The target is dihydrofolate reductase from Actinomycetes, an enzyme of folate metabolism. Its binding site here is a cleft with strand residues at the floor and helices and loops around it, combining nonpolar patches, exposed backbone and several charged side chains.

Target sequence: MRKLVYYIASTLDGYIAGPDGADPTGPGGFWPIPEDYLAHIVAEYPETLPAPARAALSVTGESKRFDTVIEGRRTYEIGLKADVTDAYPHLRHLVVTRTLSESPDPAVELVPGDPVAKVRELKREDGGNGKDIWLIGGGELAGALYGEIDELIIKLSPLTVGNGIPLFSPRAAFDPRRWGLTGHTVLGSGAAFLTYARSSNEQGPADRGRTGPVTPAPAPPS

The starting design is a 63-residue minibinder with three helices and a short tail: GLSYKERIQPLVDLLAKVGDEESRAFKAKMEKEVAKAGDDQAKLKALLKEVVIFFIFIFNNRP

A model of the two together, with the target as the first chain:
């Protein structure tokens, strides 16, 4: 089966953006991105470059890991402001939304319903080219897909921020999951690309008719 | 191929279309730094990487 892979940049303390969702790399930004970080993305994850960046860098390499990308509406809408209706024309591109009734681009597929059901359908496709599904984010969609993520590829930056948009938006249930480190690349700048797979010693007892991971977790506010 | 300035300019133009405060500020910064760089190929290459990284985060690391 194909894997759902959460591939995203994070601070050491687990944040993907500042509190307002503002771009952390802009003027007044706090997230330095060294040259070796970009070089590593171009070399190993060229399909994750949005189309304007691919054009600017003259990137022509084949996709190495992903053939499909899924993202939340808020993530997608930033590109729409710039009239970039499909930043990933080299991938099958899905947008989870309940508020867009028509796709701004015929190459972009809207997912108006349950993203869990859609991801399970995508994982079972027989006609896949042996590549995986890239979950861009954001934290809300990653939270909704928490039980469906098979791998994490964390582009870890050597900074902390103390607050911001988390890797996973808070859920009602306390639901610890275990991950095994399956790959790492540590860059001279101190950034690291870490690959974690869900622990294989369990299907998980919860997959026995998983209707939702309502675990007997402690109440959230404590 | 395209020069570094010719590669940078389409990205700067896209920032103008986004139009929020961050994008306008980044556009202004890039235009100033490109002008200061002149023909310095190493500086222009670094500026191209800087604007590309900004675009990667806009599309890939948002809530």
């Amino acid at each position: 089966m194909r894997k759902l892979v959460y591939y995203i940049a994070s601070t050491l303390d687990g944040y993907i953006a500042g509190p307002d969702g503002a771009d952390p790399t802009g003027p007044g930004g706090f997230w330095p991105i060294p040259e070796d970080y970009l070089a590593h993305i171009v070399a190993e994850y060229p399909e994750t470059l949005p189309a304007p960046a691919r054009a600017a860098l003259s990137v022509t390499g084949e996709s190495k890991r992903f053939d499909t990308v899924i993202e939340g509406r808020r993530t997608y809408e930033i590109g729409l402001k710039a009239d970039v209706t499909d930043a990933y024309p080299h991938l099958r591109h899905l947008v989870v939304t309940r508020t867009l009734s028509e796709s701004p681009d015929p190459a972009v597929e809207l997912v108006p319903g349950d993203p869990v059901a859609k991801v399970r359908e995508l994982k079972r496709e027989d006609g896949g080219n042996g590549k995986d599904i890239w979950l861009i984010g954001g934290g809300e969609l990653a939270g909704a897909l928490y039980g469906e993520i098979d791998e994490l590829i964390i582009k870890l930056s050597p900074l902390t921020v103390g607050n911001g948009i988390p890797l996973f938006s808070p859920r009602a249930a306390f639901d610890p999951r275990r991950w095994g480190l399956t790959g790492h690349t540590v860059l001279g700048s101190g950034a690291a690309f870490l690959t974690y797979a869900r622990s294989s010693n369990e299907q998980g007892p919860a997959d026995r008719g998983r209707t939702g991971p309502v675990t007997p977790a402690p109440a959230p506010p404590s | 191929g395209l020069s570094y300035k010719e590669r940078i300019q389409p990205l700067v133009d896209l920032l103008a279309k986004v139009g929020d405060e961050e994008s306008r500020a980044f556009k202004a910064k890039m235009e100033k730094e490109v002008a200061k760089a002149g023909d310095d190929q190493a500086k222009l290459k670094a500026l191209l990487k800087e604007v590309v990284i900004f675009f990667i985060f806009i599309f890939n690391n948002r809530p």

All structures and effects on binding described here come from computation rather than experiment. Each round makes one or more mutations in the template, meaning the best binder so far.

Problem: Would ordering K17F give me a better predicted binder than I have now?

Solution: No, a worse one is predicted. In helix 1, binder K17 rests against target A82 and forms a salt bridge with target D83. Phenylalanine keeps the A82 contact but cannot pair with a charge. That loss probably outweighs a new backbone hydrogen bond between binder V18 and target K81. K17 stays.

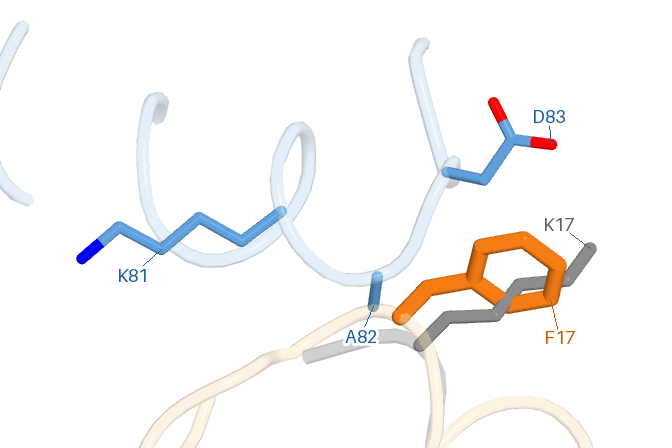
K17F beside target K81, A82 and D83, with the old side chain gray, the new one orange and target residues blue. Dashes in these pictures mark polar contacts in a single prediction; the discussion ignores those that don't recur across predictions.

Problem: I'm worried R7D might wreck binding. Should I be?

Solution: Yes, binding is predicted to worsen. Binder R7, in helix 1, lies against target A56 and hydrogen-bonds to its backbone and to target S58. Aspartate makes no lasting contact, probably because it is short and cannot donate those bonds. Binder L48 also loses target L57. The template keeps R7.

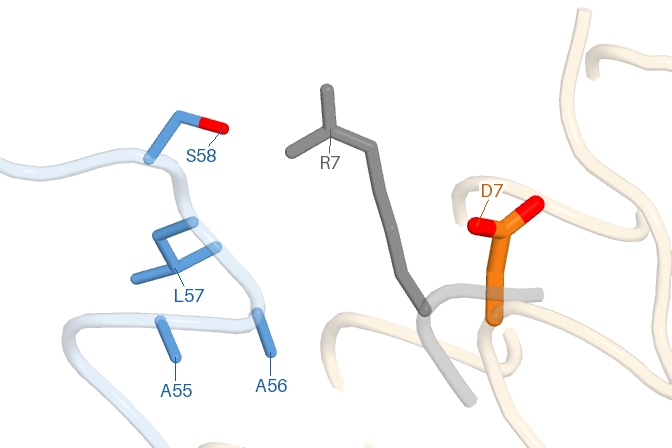
R7D with target A55, A56, L57 and S58.

Problem: Does F54H make this a better binder?

Solution: No, it is predicted to be about the same. In helix 3, binder F54 lies against target D23, T25 and G26. Histidine still touches D23 and hydrogen-bonds to both D23 and T25, so polar contacts seem to compensate for lost packing on this loop. The template is unchanged.

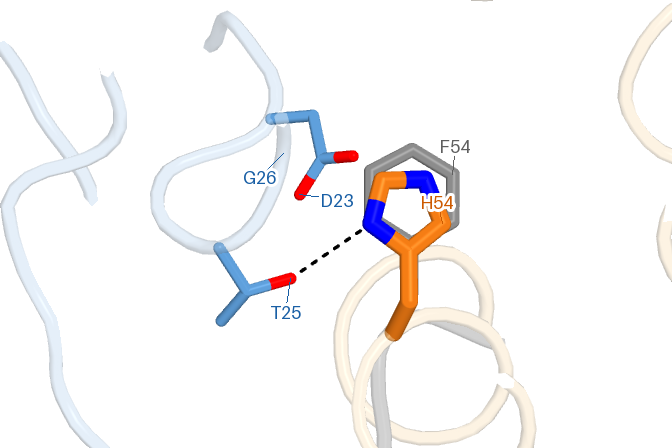
F54H with target D23, T25 and G26.

Problem: Does L11V strengthen the binder's hold on the target?

Solution: No, modelled binding gets weaker. Binder L11, in helix 1, sits against target P52 and A56, which the shorter valine hardly reaches. Binder R7 also loses its hydrogen bond to target S58, so the cost may come partly from disturbing a neighbor. L11 stays.

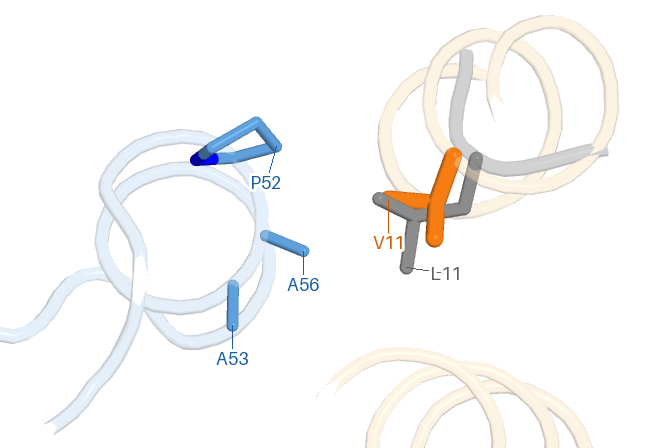
L11V with target P52, A53 and A56.

Problem: What is the net effect on binding when the template takes A25L?

Solution: Essentially none is predicted. Binder A25, in helix 2, has no stable contact with the target, while leucine reaches target P27. This extra nonpolar contact apparently adds too little to matter, and the mutation is not kept.

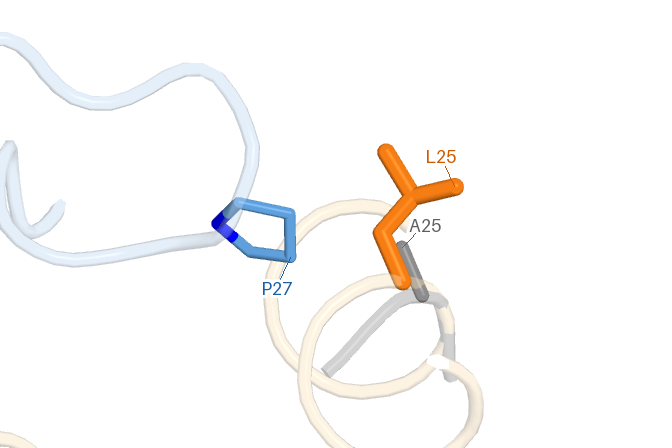
A25L with target P27.

Problem: Would ordering N60S get me a better binder than the template?

Solution: Yes, a better one is predicted. At the end of helix 3, binder N60 hydrogen-bonds to target Y88 and the target T48 backbone, and touches target W134. Serine gives these up and only brushes target I8, T75 and I136.

Nearby, however, the binder I58 backbone gains a hydrogen bond to target D23, binder R62 gains a backbone bond with target G139, and binder N61 shifts its packing from target A9 to I16. The smaller residue may let this whole segment settle better. N60S joins the template.

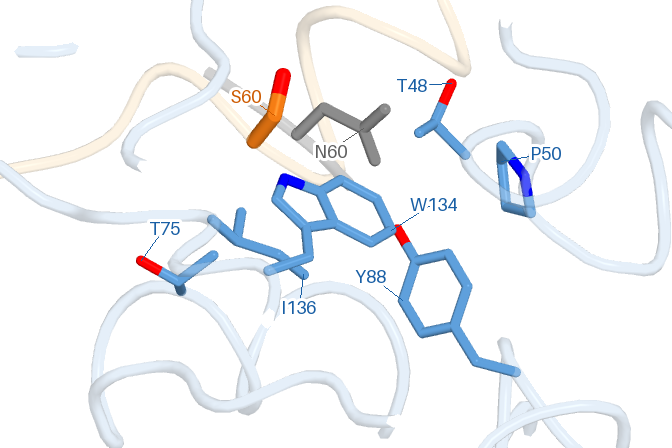
N60S with target T48, T75, Y88, W134 and I136.

Problem: Should I worry that I58A might wreck binding?

Solution: No, it is expected to enhance it. Binder I58, in helix 3, leans on target I78. Alanine loses that contact but keeps the backbone hydrogen bond to target D23, and binder F59 now reaches I78. Less bulk may help the helix sit in the cleft, even though helix 2 loses some contacts. I58A is carried forward.

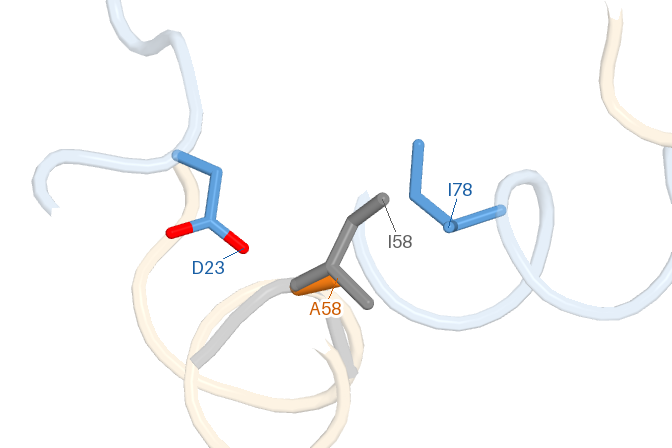
I58A with target D23 and I78.

Problem: Do L11P and K49M together make this a better binder?

Solution: No, the prediction is about the same. In helix 1, proline loses target P52 and only grazes target A56. In helix 3, methionine keeps the lysine's contact with target L38 and adds target E35. Binder K45 also gains a salt bridge to E35. Gains may offset losses, but the two mutations' effects cannot be separated. Neither is kept.

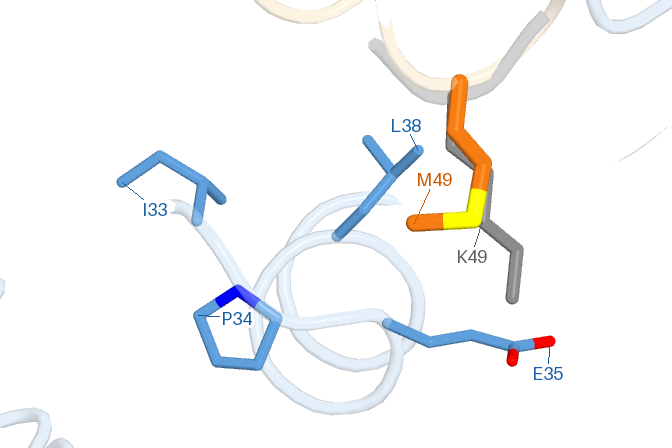
K49M with target I33, P34, E35 and L38.

Problem: Does N61W tighten the binder's grip on the target?

Solution: No, predicted binding gets far weaker. In the tail, binder N61 nestles against target I8 and I16 and hydrogen-bonds to the backbone of target A9 and I16. Tryptophan replaces all this with a contact to target A17. Its ring is probably too bulky here and cannot reproduce the amide's bonding. N61 stays.

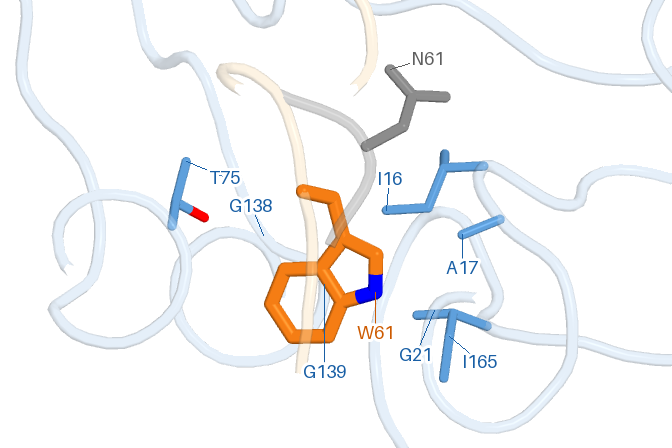
N61W with target I16, A17, G21 and G139.

Problem: What is the net effect on binding of putting A58R into the template?

Solution: A large net loss is predicted. Binder A58 hydrogen-bonds through its backbone to target D23, whereas arginine holds no steady contact. Binder F54 loses D23 as well. With alanine ahead of both isoleucine and arginine, this helix 3 position seems to suit a small side chain. A58 stays.

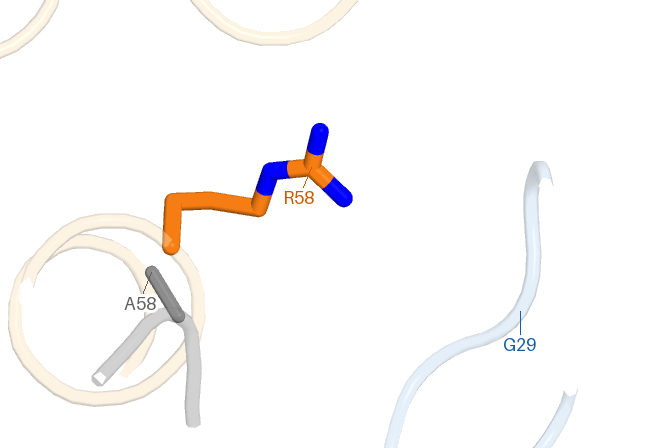
A58R with target G29, the old binder laid onto the new pose.

Problem: Would ordering K29Y with F55V give me a better binder than I have now?

Solution: Yes, the pair is predicted to bind better. In helix 2, binder K29 only skims target P27, while tyrosine rests against it, as aromatic rings often do with proline. In helix 3, binder residue 55 scarcely touches target P50 before or after.

Binder E22 and F26 regain target A22 and G26, respectively, and binder V18 moves from target K81 and A82 to I78. Closer packing along helix 2 is a plausible cause, but neither mutation can take the credit alone. Both enter the template.

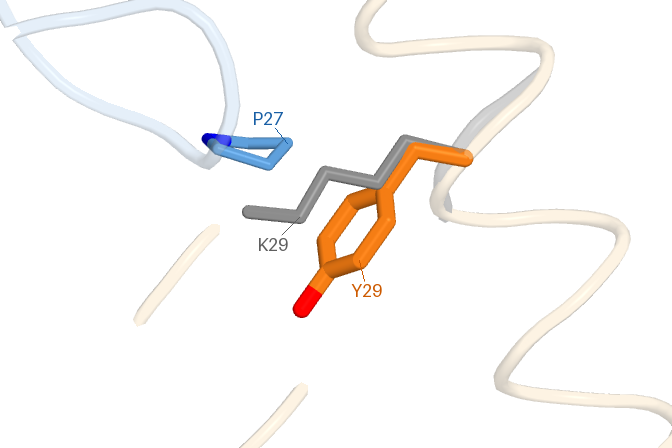
K29Y with target P27.

Problem: I'm worried Y29F might spoil binding. Should I be?

Solution: No, it seems to leave predicted binding alone. Both rings lie against target P27, which suggests that the hydroxyl of binder Y29 contributes little. The template keeps tyrosine.

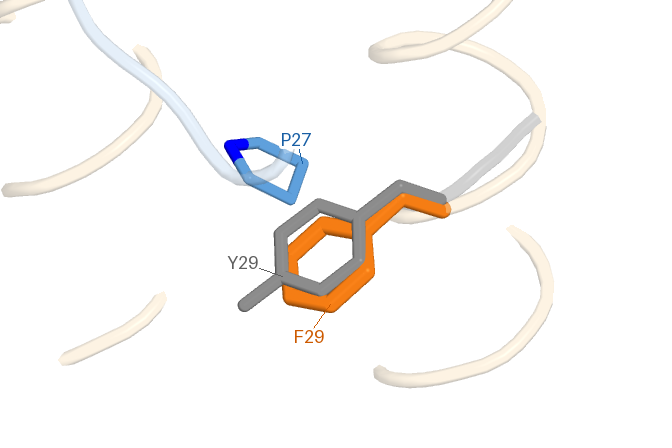
Y29F with target P27.

Problem: Do L14I and L48A make this a better binder?

Solution: No, they make a worse one in the prediction. In helix 1, isoleucine keeps the leucine's contacts with target P52 and A82 and adds target V84. In helix 3, alanine no longer reaches target L57 as binder L48 does. That lost nonpolar contact may explain the result, though neither mutation is tested alone. Both are dropped.

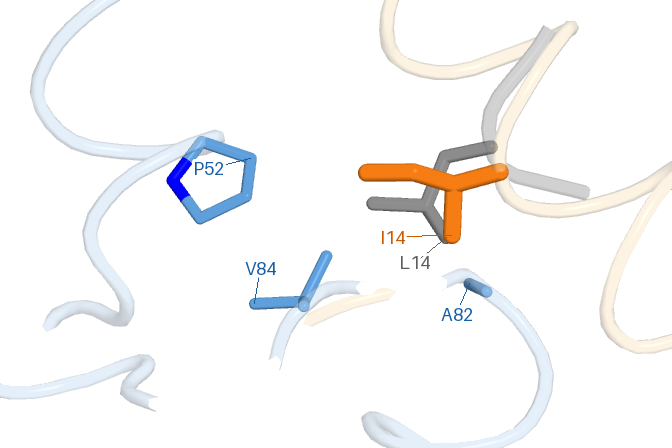
L14I with target P52, A82 and V84.

Problem: Do F54S and F59K strengthen the binder's hold?

Solution: No, computed binding gets much weaker. Both sit in helix 3. Serine trades packing against target D23 for a hydrogen bond to target T25. Binder F59 fits among target P50, G79, V84 and A87, whereas lysine forms a salt bridge with target E71 and bonds to the target T75 backbone. These polar links probably cannot repay the lost aromatic packing, although each mutation's share is unknown. Neither is kept.

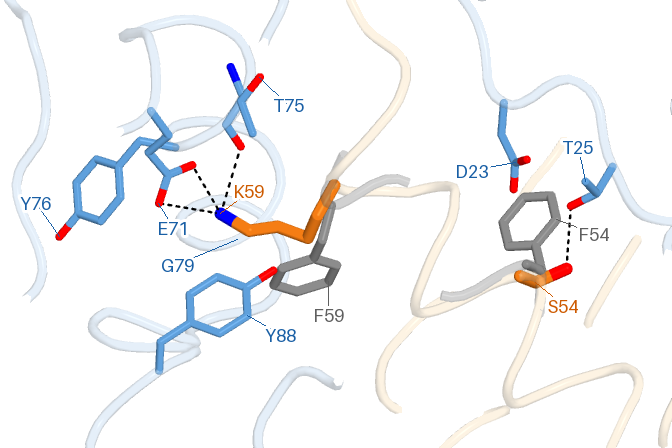
F54S and F59K with target D23, T25, E71, T75 and G79.

Problem: What is the net effect on binding when the template takes R7I and Y29I?

Solution: The predicted result is a large net loss. Isoleucine at binder position 7 still touches target A56 but loses the hydrogen bonds to target A56 and S58. At binder position 29 it keeps contact with target P27. Binder K17 also loses its salt bridge, and binder E22 its contacts with target A22 and D23. The missing arginine bonds echo R7D, but Y29I may contribute too. The template is unchanged.

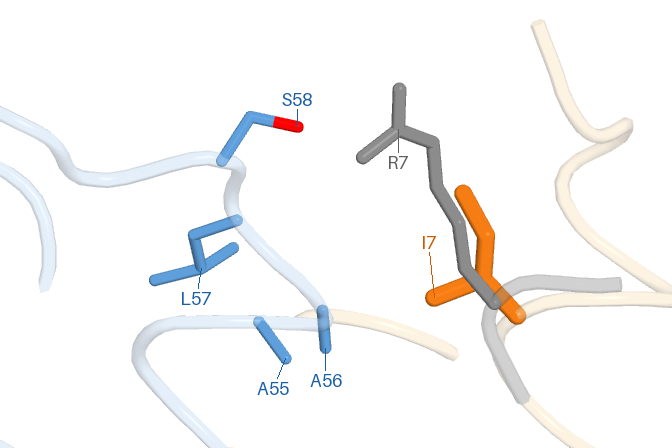
R7I with target A55, A56, L57 and S58.

The best design overall carries K29Y, F55V, I58A and N60S. Its interface is modelled with confidence, and it is predicted to bind far better than the start: GLSYKERIQPLVDLLAKVGDEESRAFKAYMEKEVAKAGDDQAKLKALLKEVVIFVIFAFSNRP

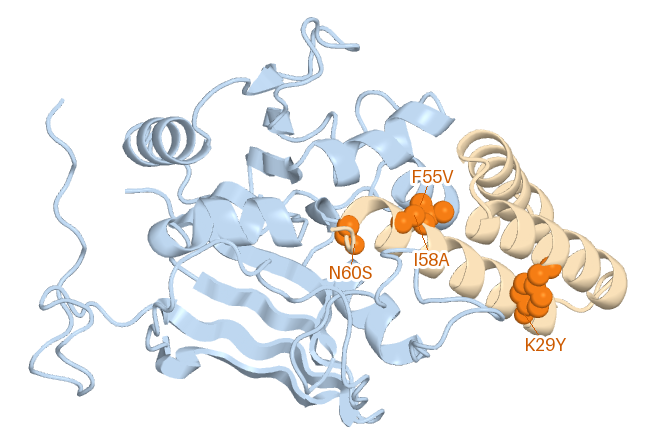
The final complex, with the target pale blue, the binder pale orange and side chains that differ from the start as orange spheres.

Against this target, the predictions favor a largely nonpolar helix 3 in the cleft. Binder F59 fills the patch around target P50 and V84, and binder L48 covers target L57. Binder V52, I53, I56 and F57 add packing, though they are never varied. They also favor small residues at binder positions 58 and 60, and asparagine at 61 to bond with the target backbone.

Around that core, the preferred binder has R7 bonding to target A56 and S58, K17 paired with target D83, and leucine rather than valine at position 11. Tyrosine and phenylalanine serve about equally at binder position 29, both tested alongside V55, as do phenylalanine and histidine at 54.

The predictions argue against bulk at binder positions 58 and 61, against removing the polar links of R7 and K17, and, less certainly, against a charge at 59 or a shortened side chain at 48.